# Nanobody substitutions against a Luteimonas GNAT acetyltransferase

The target, a GNAT superfamily N-acetyltransferase from an unclassified Luteimonas: MPALEIVPLQWVIEDAGVLIGGLSAELYLGWLSIHVLWVDEAVRHRGFGTRLLRHAEDAARAQGAHAAFLDTFDWQALAFYRRHGYACFGTLDDFPPGHTRHFLRKSLVAVDAPP

The starting nanobody: EVQLAESGGGLVEPGGSLRLSCAASGRTSSIFYMGWGRQAPGKQRELVATINDEGKTYYVDSVKGRFTISRDNAKNTVYLQMNSLKPEDTAVYYCNAFRLAGPNRFRVSWGQGTQVTVSS

Here is the predicted structure of the unmutated complex.
Amino acid sequence: MPALEIVPLQWVIEDAGVLIGGLSAELYLGWLSIHVLWVDEAVRHRGFGTRLLRHAEDAARAQGAHAAFLDTFDWQALAFYRRHGYACFGTLDDFPPGHTRHFLRKSLVAVDAPP
Amino acid sequence: EVQLAESGGGLVEPGGSLRLSCAASGRTSSIFYMGWGRQAPGKQRELVATINDEGKTYYVDSVKGRFTISRDNAKNTVYLQMNSLKPEDTAVYYCNAFRLAGPNRFRVSWGQGTQVTVSS
Repeated sequence: MPALEIVPLQWVIEDAGVLIGGLSAELYLGWLSIHVLWVDEAVRHRGFGTRLLRHAEDAARAQGAHAAFLDTFDWQALAFYRRHGYACFGTLDDFPPGHTRHFLRKSLVAVDAPP
Repeated sequence: EVQLAESGGGLVEPGGSLRLSCAASGRTSSIFYMGWGRQAPGKQRELVATINDEGKTYYVDSVKGRFTISRDNAKNTVYLQMNSLKPEDTAVYYCNAFRLAGPNRFRVSWGQGTQVTVSS
């Protein structure tokens, strides 16, 4: 059986002494599992979410991860993850009632190899 | 702290080119990311391009193939070569830098911006 190692990955961003965003994830069995990605509403749309997400993907790839996954609720940032190449592979309807929980994944390895 | 100084903005005709520069000074040894954002009048700032300390780049789709970010590590300077400019590229362009201020903490610094205007 494969060797079990769980590597916590987390970062925060500080701007002028104020914490404006963060990411928490784990690297587990070749996958990046993203638990939390948060950006202060006042500075959303300045690229901080993208920076955190890309940094986590790069760090995971550098440590051998080939894919990432996360879940998000329909009232959260589903469109943001889709813009970054995450695709839905499952849903839980009525979780909570009247809402949908989405499960998303993304390959972290390039399919276009150089010649 | 890190200080950022942008230059290279100006007025250019559609189809023209500009090269933006952003020089970092201060505590530059831990800069991990440098990049560019832009903000058009009445719009929210958008990401344009970034480059990490290993030279890996990312571009927003609207500039792919037209803009190239590059980095001169000896001068702590990042460049944005903007080709095939369109009126839609008119904006104030802001440099940013993300410095590692601890093992799990980025500290961001911003430039004051440089105006790029694309009009006939």

The site on the target comprised a strand from Q10 to D15, nearby I20, a loop around R46 and G47, and a helix carrying F48, R51 and H55. The nanobody's CDR3 paired with the strand backbone to backbone, while CDR1 and CDR2 faced the helix. Numbering is sequential along each chain and follows no antibody scheme. All structures and binding changes here were computed, and none was observed experimentally.

## CDR1 and CDR2 at the helix and loop

The first mutant changed Y to I at position 33 in CDR1, where the tyrosine lay against target R51 and H55 and hydrogen-bonded to the histidine. It was predicted to strengthen binding greatly and became the working design. The nanobody shifted: I33 settled on target G47 and F48, and binder T50 gained a hydrogen bond to the backbone of target R46. A smaller hydrophobic side chain probably allowed a closer fit at the start of the helix.

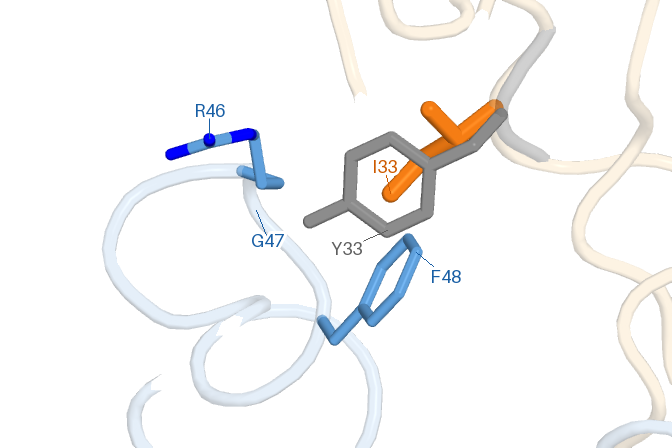
Y to I at position 33 near target R46, G47 and F48, with the old binder laid onto the new pose; old side chains are gray, new ones orange and target residues blue. The close-ups each come from a single predicted structure, whose polar contacts are dashed; a bond that most other predictions lack is treated as absent in the text.

Next came I to F at position 33, Y to M at 58 and R to N at 107. I33 had touched target G47 and F48, Y58 had met target H45 and hydrogen-bonded to R46, and R107 had formed a salt bridge with target E14. This mutant came out far behind in the prediction, with no reliable placement on the target. Renewed bulk at 33 or the loss of either polar contact could have been responsible.

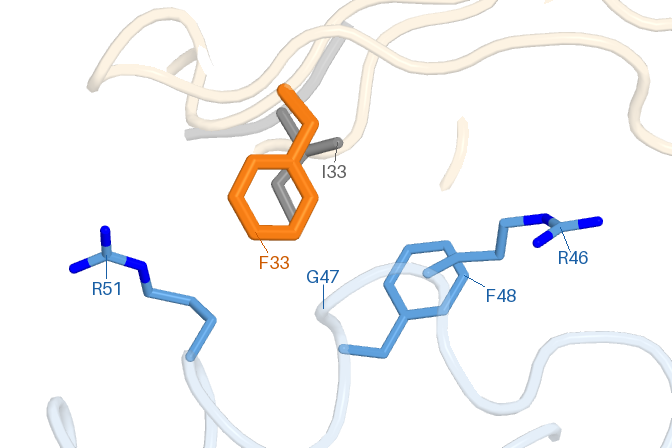
I to F at position 33, with target R46, G47, F48 and R51.

Another mutant combined F to D at position 32, P to A at 103 and R to W at 107. F32 had rested on target R51, the backbone of P103 had hydrogen-bonded to target W11, and R107 had paired with target E14. By the model, it was much less likely to bind, and its position was uncertain. Losing the salt bridge or proline's rigidity may have mattered, but no substitution was isolated.

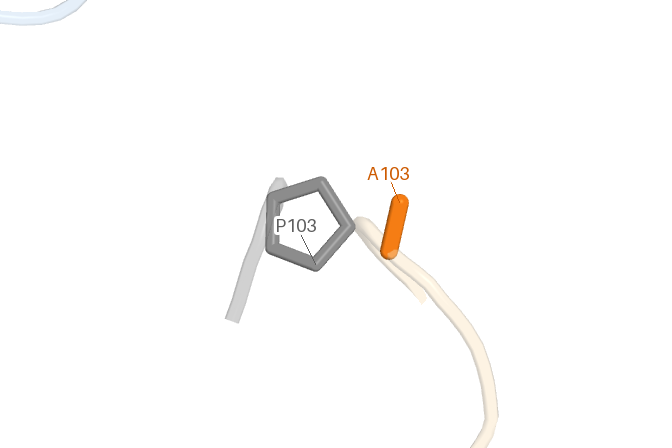
P to A at position 103, with no target residue close enough to be drawn.

T to I at position 50 was tried with Y to F at 58 and P to L at 103. Binder T50 and Y58 had both hydrogen-bonded to target R46, and P103 to target W11. The combination was predicted to destabilize the complex severely, leaving no dependable arrangement. The substitutions at 50 and 58 each removed a hydroxyl facing the target loop, a plausible cost.

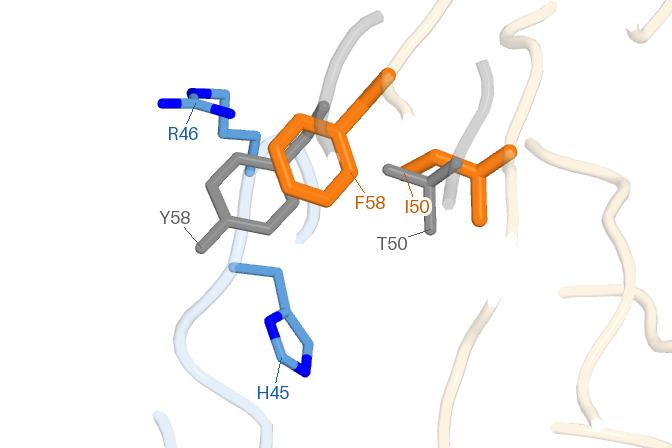
Y to F at position 58 and T to I at 50, with target H45 and R46.

## CDR3 between the strand and helix

T to I at position 50 and Y to F at 58, the residues bonded to target R46, were then combined with F to L at 106. F106 had reached target W11 and I13 on the strand and R51, L52 and H55 on the helix, while its backbone paired with V12 and E14. The mutant was expected to be a far weaker binder and could not be placed with confidence. Either contact region might have suffered.

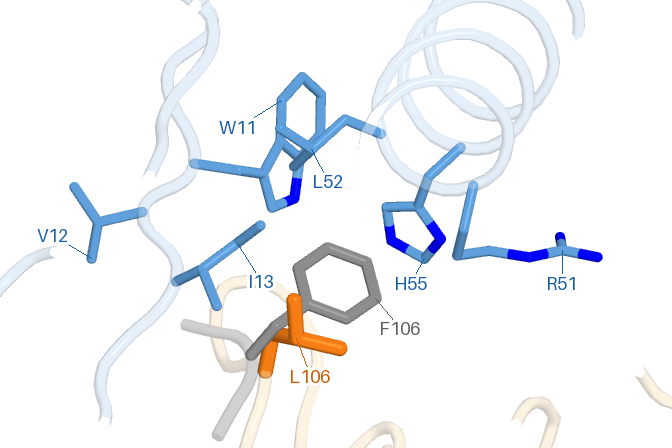
F to L at position 106, laid onto the earlier design's pose, with target W11, V12, I13, R51, L52 and H55.

F to L at position 106 was also made alone, replacing the ring that spanned the target's strand and helix. It was predicted to weaken binding sharply, again without a credible bound structure. In this background, leucine may have filled too little of that space.

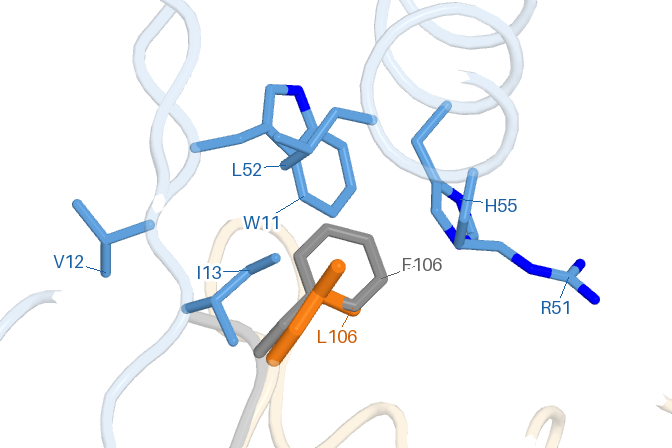
F to L at position 106, with target W11, V12, I13, R51, L52 and H55.

The same substitution at 106 was joined by I to L at position 33 and F to S at 98. I33 had contacted target G47 and F48, and F98 had covered target I13, F48 and R51. The prediction put this mutant far behind and found no convincing pose. Serine would have left a largely hydrophobic patch uncovered, although L106 alone could account for the outcome.

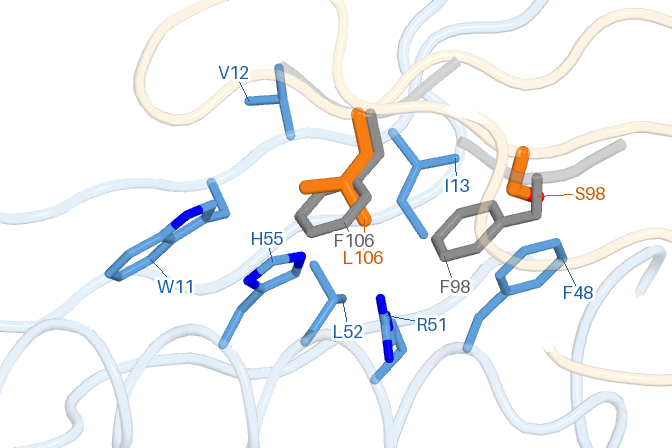
F to L at position 106 and F to S at 98, with target residues including W11, I13, F48, R51 and H55.

R to G at position 105 removed a side chain lying across target V12 and E14. The model rated this mutant much less likely to bind and gave it no settled position. Glycine offers no side-chain packing and makes a backbone more flexible, which probably undermined the strand pairing on either side.

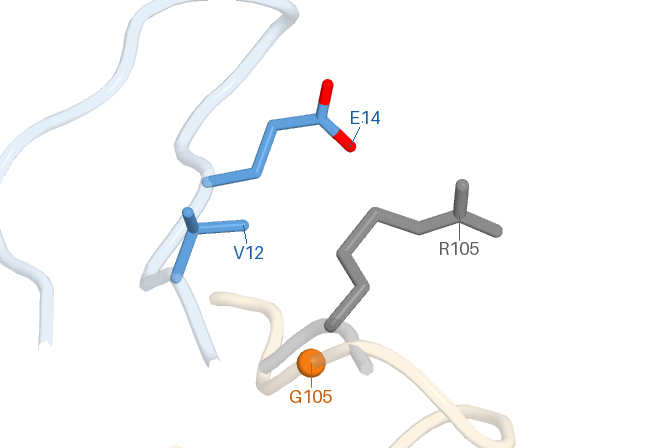
R to G at position 105, with target V12 and E14.

## Around target R51 and the neighboring strand

The next mutant carried F to E at position 32, Y to R at 58 and F to L at 98. F32 had touched target R51, Y58 target H45 and R46, and F98 target I13, F48 and R51. It was predicted to strengthen binding, and all three substitutions entered the working design. E32 formed a salt bridge with target R51 and a hydrogen bond to H55. R58 lay along target R46 and G47, and L98 kept the phenylalanine's partners. The new charge pair was a likely contributor, though the substitutions shared the credit.

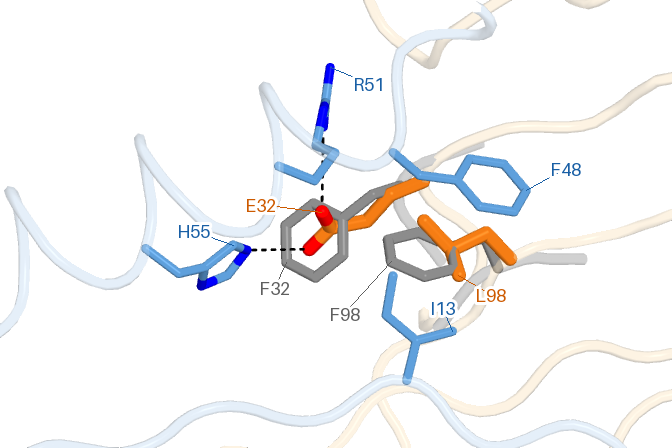
F to L at position 98 and F to E at 32, with target I13, F48, R51 and H55.

R to K at position 58 was combined with N to Y at 104 and F to P at 106. R58 had contacted the target loop, N104 had hydrogen-bonded to the backbone of target Q10 and V12, and F106 had bridged strand and helix. A far weaker binder was expected, and no trustworthy pose emerged. Proline lacks the backbone NH used in strand pairing, making it a natural suspect.

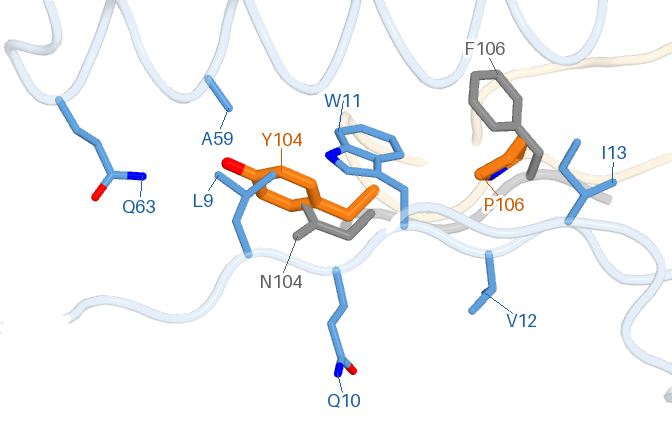
F to P at position 106 and N to Y at 104, laid onto the earlier design's pose, with target residues including Q10, W11, V12 and I13.

E to W at position 32, on its own, replaced the glutamate bonded to target R51 and H55. This was predicted to weaken binding. Tryptophan still touched R51 but made neither polar interaction, and binder D53 also lost its salt bridge to that arginine. This suggested that the patch was better served by an acid than by aromatic bulk.

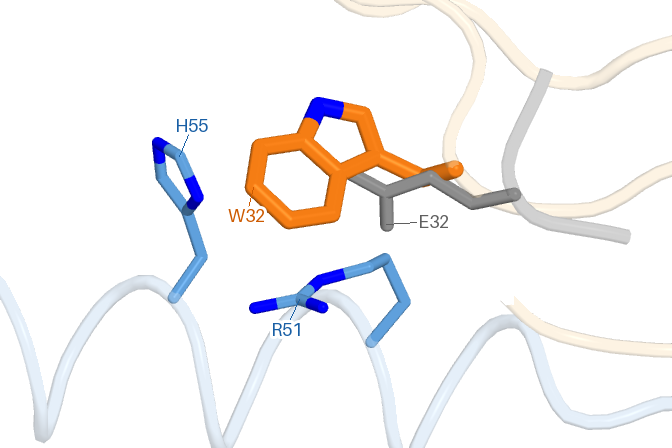
E to W at position 32, with target R51 and H55.

Then came T to Y at position 50, N to Y at 96 and N to S at 104. Binder T50 had bonded to the backbone of target R46, N96 had only grazed target F48, and N104 had held target Q10, W11 and V12. The mutant came out behind in the prediction. S104 preserved the asparagine's contacts and Y96 leaned on target F48, but Y50 lacked the hydrogen bond, and binder L47 lost its hold on target R46 and F48. The tyrosines may have crowded that region.

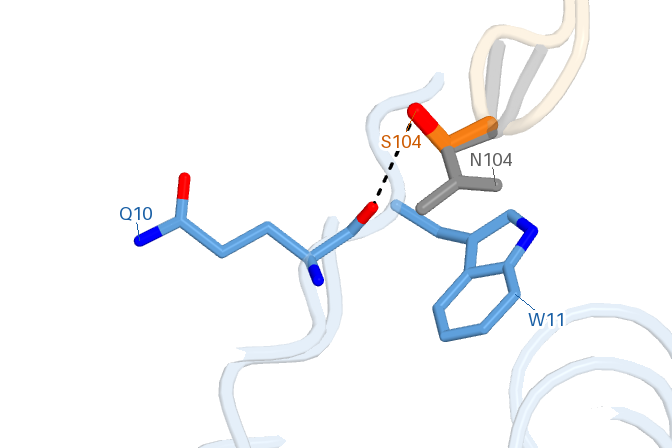
N to S at position 104, with target Q10 and W11.

E to S at position 32 was tested with D to E at 53 and V to N at 108. Both acids had formed salt bridges with target R51, while V108 had paired with the backbone of target E14 and touched D15. The model predicted a less stable complex. S32 still hydrogen-bonded to R51, but E53 made no lasting contact. N108 added a hydrogen bond to target D15 and reached I20 and F48, apparently too little to offset the lost charge pairs.

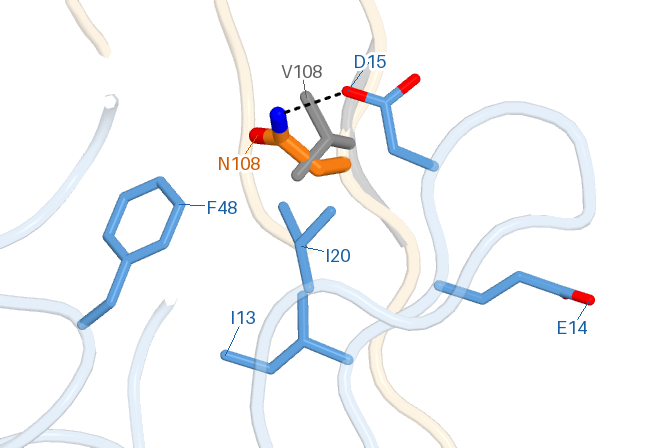
V to N at position 108, with target I13, E14, D15, I20 and F48.

## CDR3 side chains along the strand

Another mutant changed R to V at position 105, F to L at 106 and V to L at 108. R105 had covered target V12 and formed a salt bridge with E14, F106 had spanned strand and helix, and V108 had touched target D15. It was expected to be a stronger binder and became the working design.

The backbone pairing survived. V105 gave up the salt bridge but kept the packing, and L106 retained target W11, I13 and H55. L108 extended to target I20 and F48, and this added hydrophobic contact may have helped. Leucine at 106 had fared very poorly in an earlier background, so its effect seemed to depend on other residues, in a way the contacts did not explain.

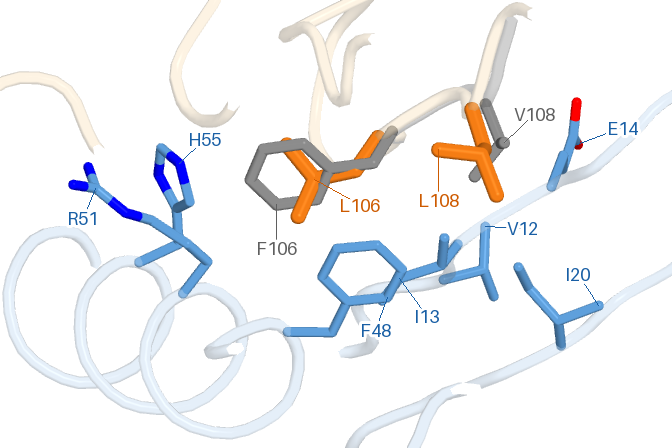
F to L at position 106 and V to L at 108, with target residues including I13, I20, F48 and H55.

N to R at position 52, Y to W at 59 and R to H at 107 followed. Binder N52 had no consistent partner, Y59 only brushed target R46, and R107 paired with target E14. The set was predicted to weaken binding drastically, and the nanobody's placement became unreliable. Histidine, shorter and mostly uncharged, probably could not replace the salt bridge, though the other substitutions may have contributed.

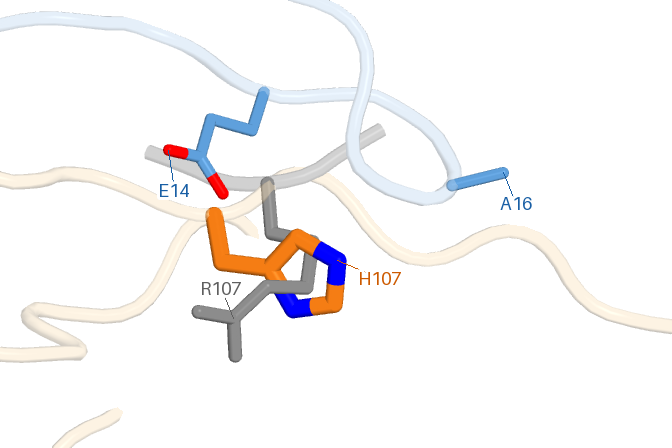
R to H at position 107, with target E14 and A16.

L to K at position 98 went in with N to F at 104 and L to W at 108. L98 had met target F48 and R51, N104 the start of the target strand, and L108 target D15, I20 and F48. By the model, binding became far less likely, with no well-defined complex. Lysine may have been repelled by R51, and the large rings may not have fitted.

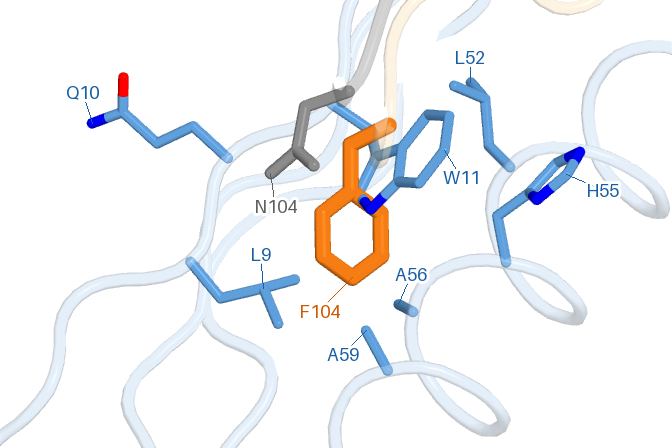
N to F at position 104, laid onto the earlier design's pose, with target residues including Q10, W11, L52 and H55.

## CDR1 and CDR2 beside target G47

I to L at position 33 was tried alone, where isoleucine touched target G47, F48 and R51. Predicted binding was essentially unchanged, so I33 stayed. Leucine reached the same residues, suggesting that size and hydrophobicity mattered more than branching.

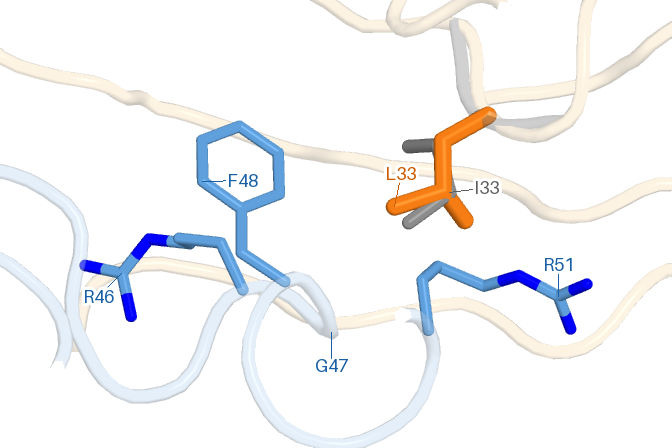
I to L at position 33, with target R46, G47, F48 and R51.

N to D at position 52 accompanied two reversions, R to Y at 58 and V to R at 105. Binder N52 had lacked a regular contact, R58 had lain on target R46 and G47, and V105 on target V12 and E14. The mutant came out about level in the prediction and was not adopted. D52 found no partner, Y58 met target H45 and R46, and R105 regained its salt bridge to target E14. Unless opposing effects cancelled, positions 58 and 105 each accepted either residue.

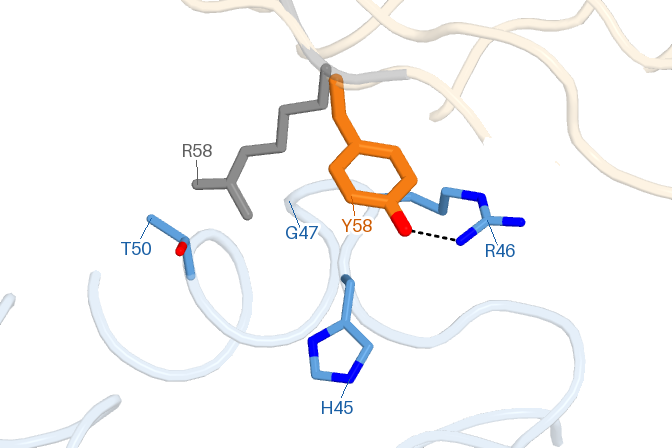
R to Y at position 58, with target H45, R46, G47 and T50.

E to K at position 32 was combined with R to K at 58 and V to T at 105. E32 had bonded to target R51 and H55, R58 had contacted the target loop, and V105 the target strand. The substitutions were predicted to destabilize the complex heavily, and no pose could be trusted. A positive charge facing R51 was the most obvious possible cause, though it was not tested alone.

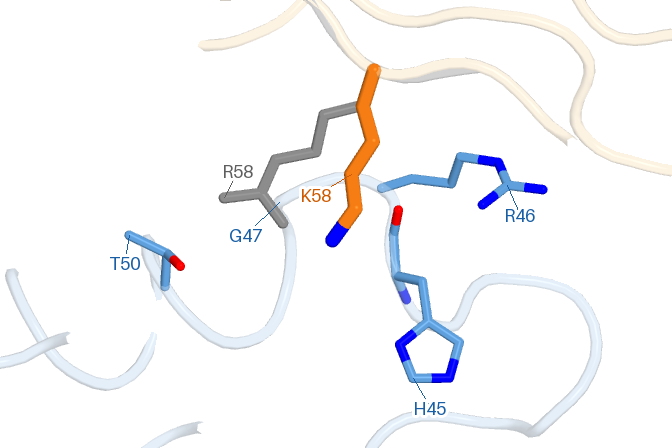
R to K at position 58, laid onto the earlier design's pose, with target H45, R46, G47 and T50.

## The whole interface

The best design overall carried E32, I33, R58, L98, V105, L106 and L108. It had a confidently modelled interface and was predicted to bind far more strongly than the starting nanobody.

Its sequence: EVQLAESGGGLVEPGGSLRLSCAASGRTSSIEIMGWGRQAPGKQRELVATINDEGKTRYVDSVKGRFTISRDNAKNTVYLQMNSLKPEDTAVYYCNALRLAGPNVLRLSWGQGTQVTVSS

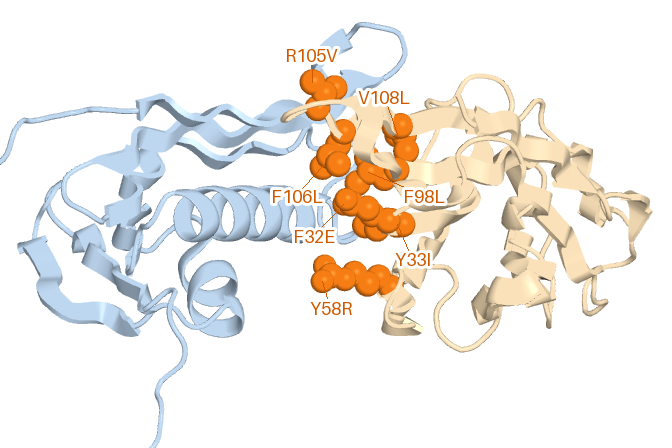
The final complex, with the target pale blue, the binder pale orange and side chains that differ from the start as orange spheres.

The predictions favored a CDR3 whose backbone at 104, 106 and 108 paired with target V12 and E14. Its side chains were best kept hydrophobic at 98, 106 and 108, covering target W11, I13, I20 and F48. Leucine suited all three together, although at 106 it depended on the background. Valine or arginine served at 105, and R107 supplied a salt bridge to target E14.

At the target's helix and loop, the model favored glutamate at binder position 32 for R51 and H55, isoleucine or leucine at 33 for G47 and F48, threonine at 50 for the R46 backbone, and arginine or tyrosine at 58.

The clearest things to avoid were tyrosine at 33, tryptophan at 32 and glycine at 105. Evidence from combined substitutions only also argued against positive charge facing target R51, proline at 106, large rings at 104, and replacing binder T50 or R107.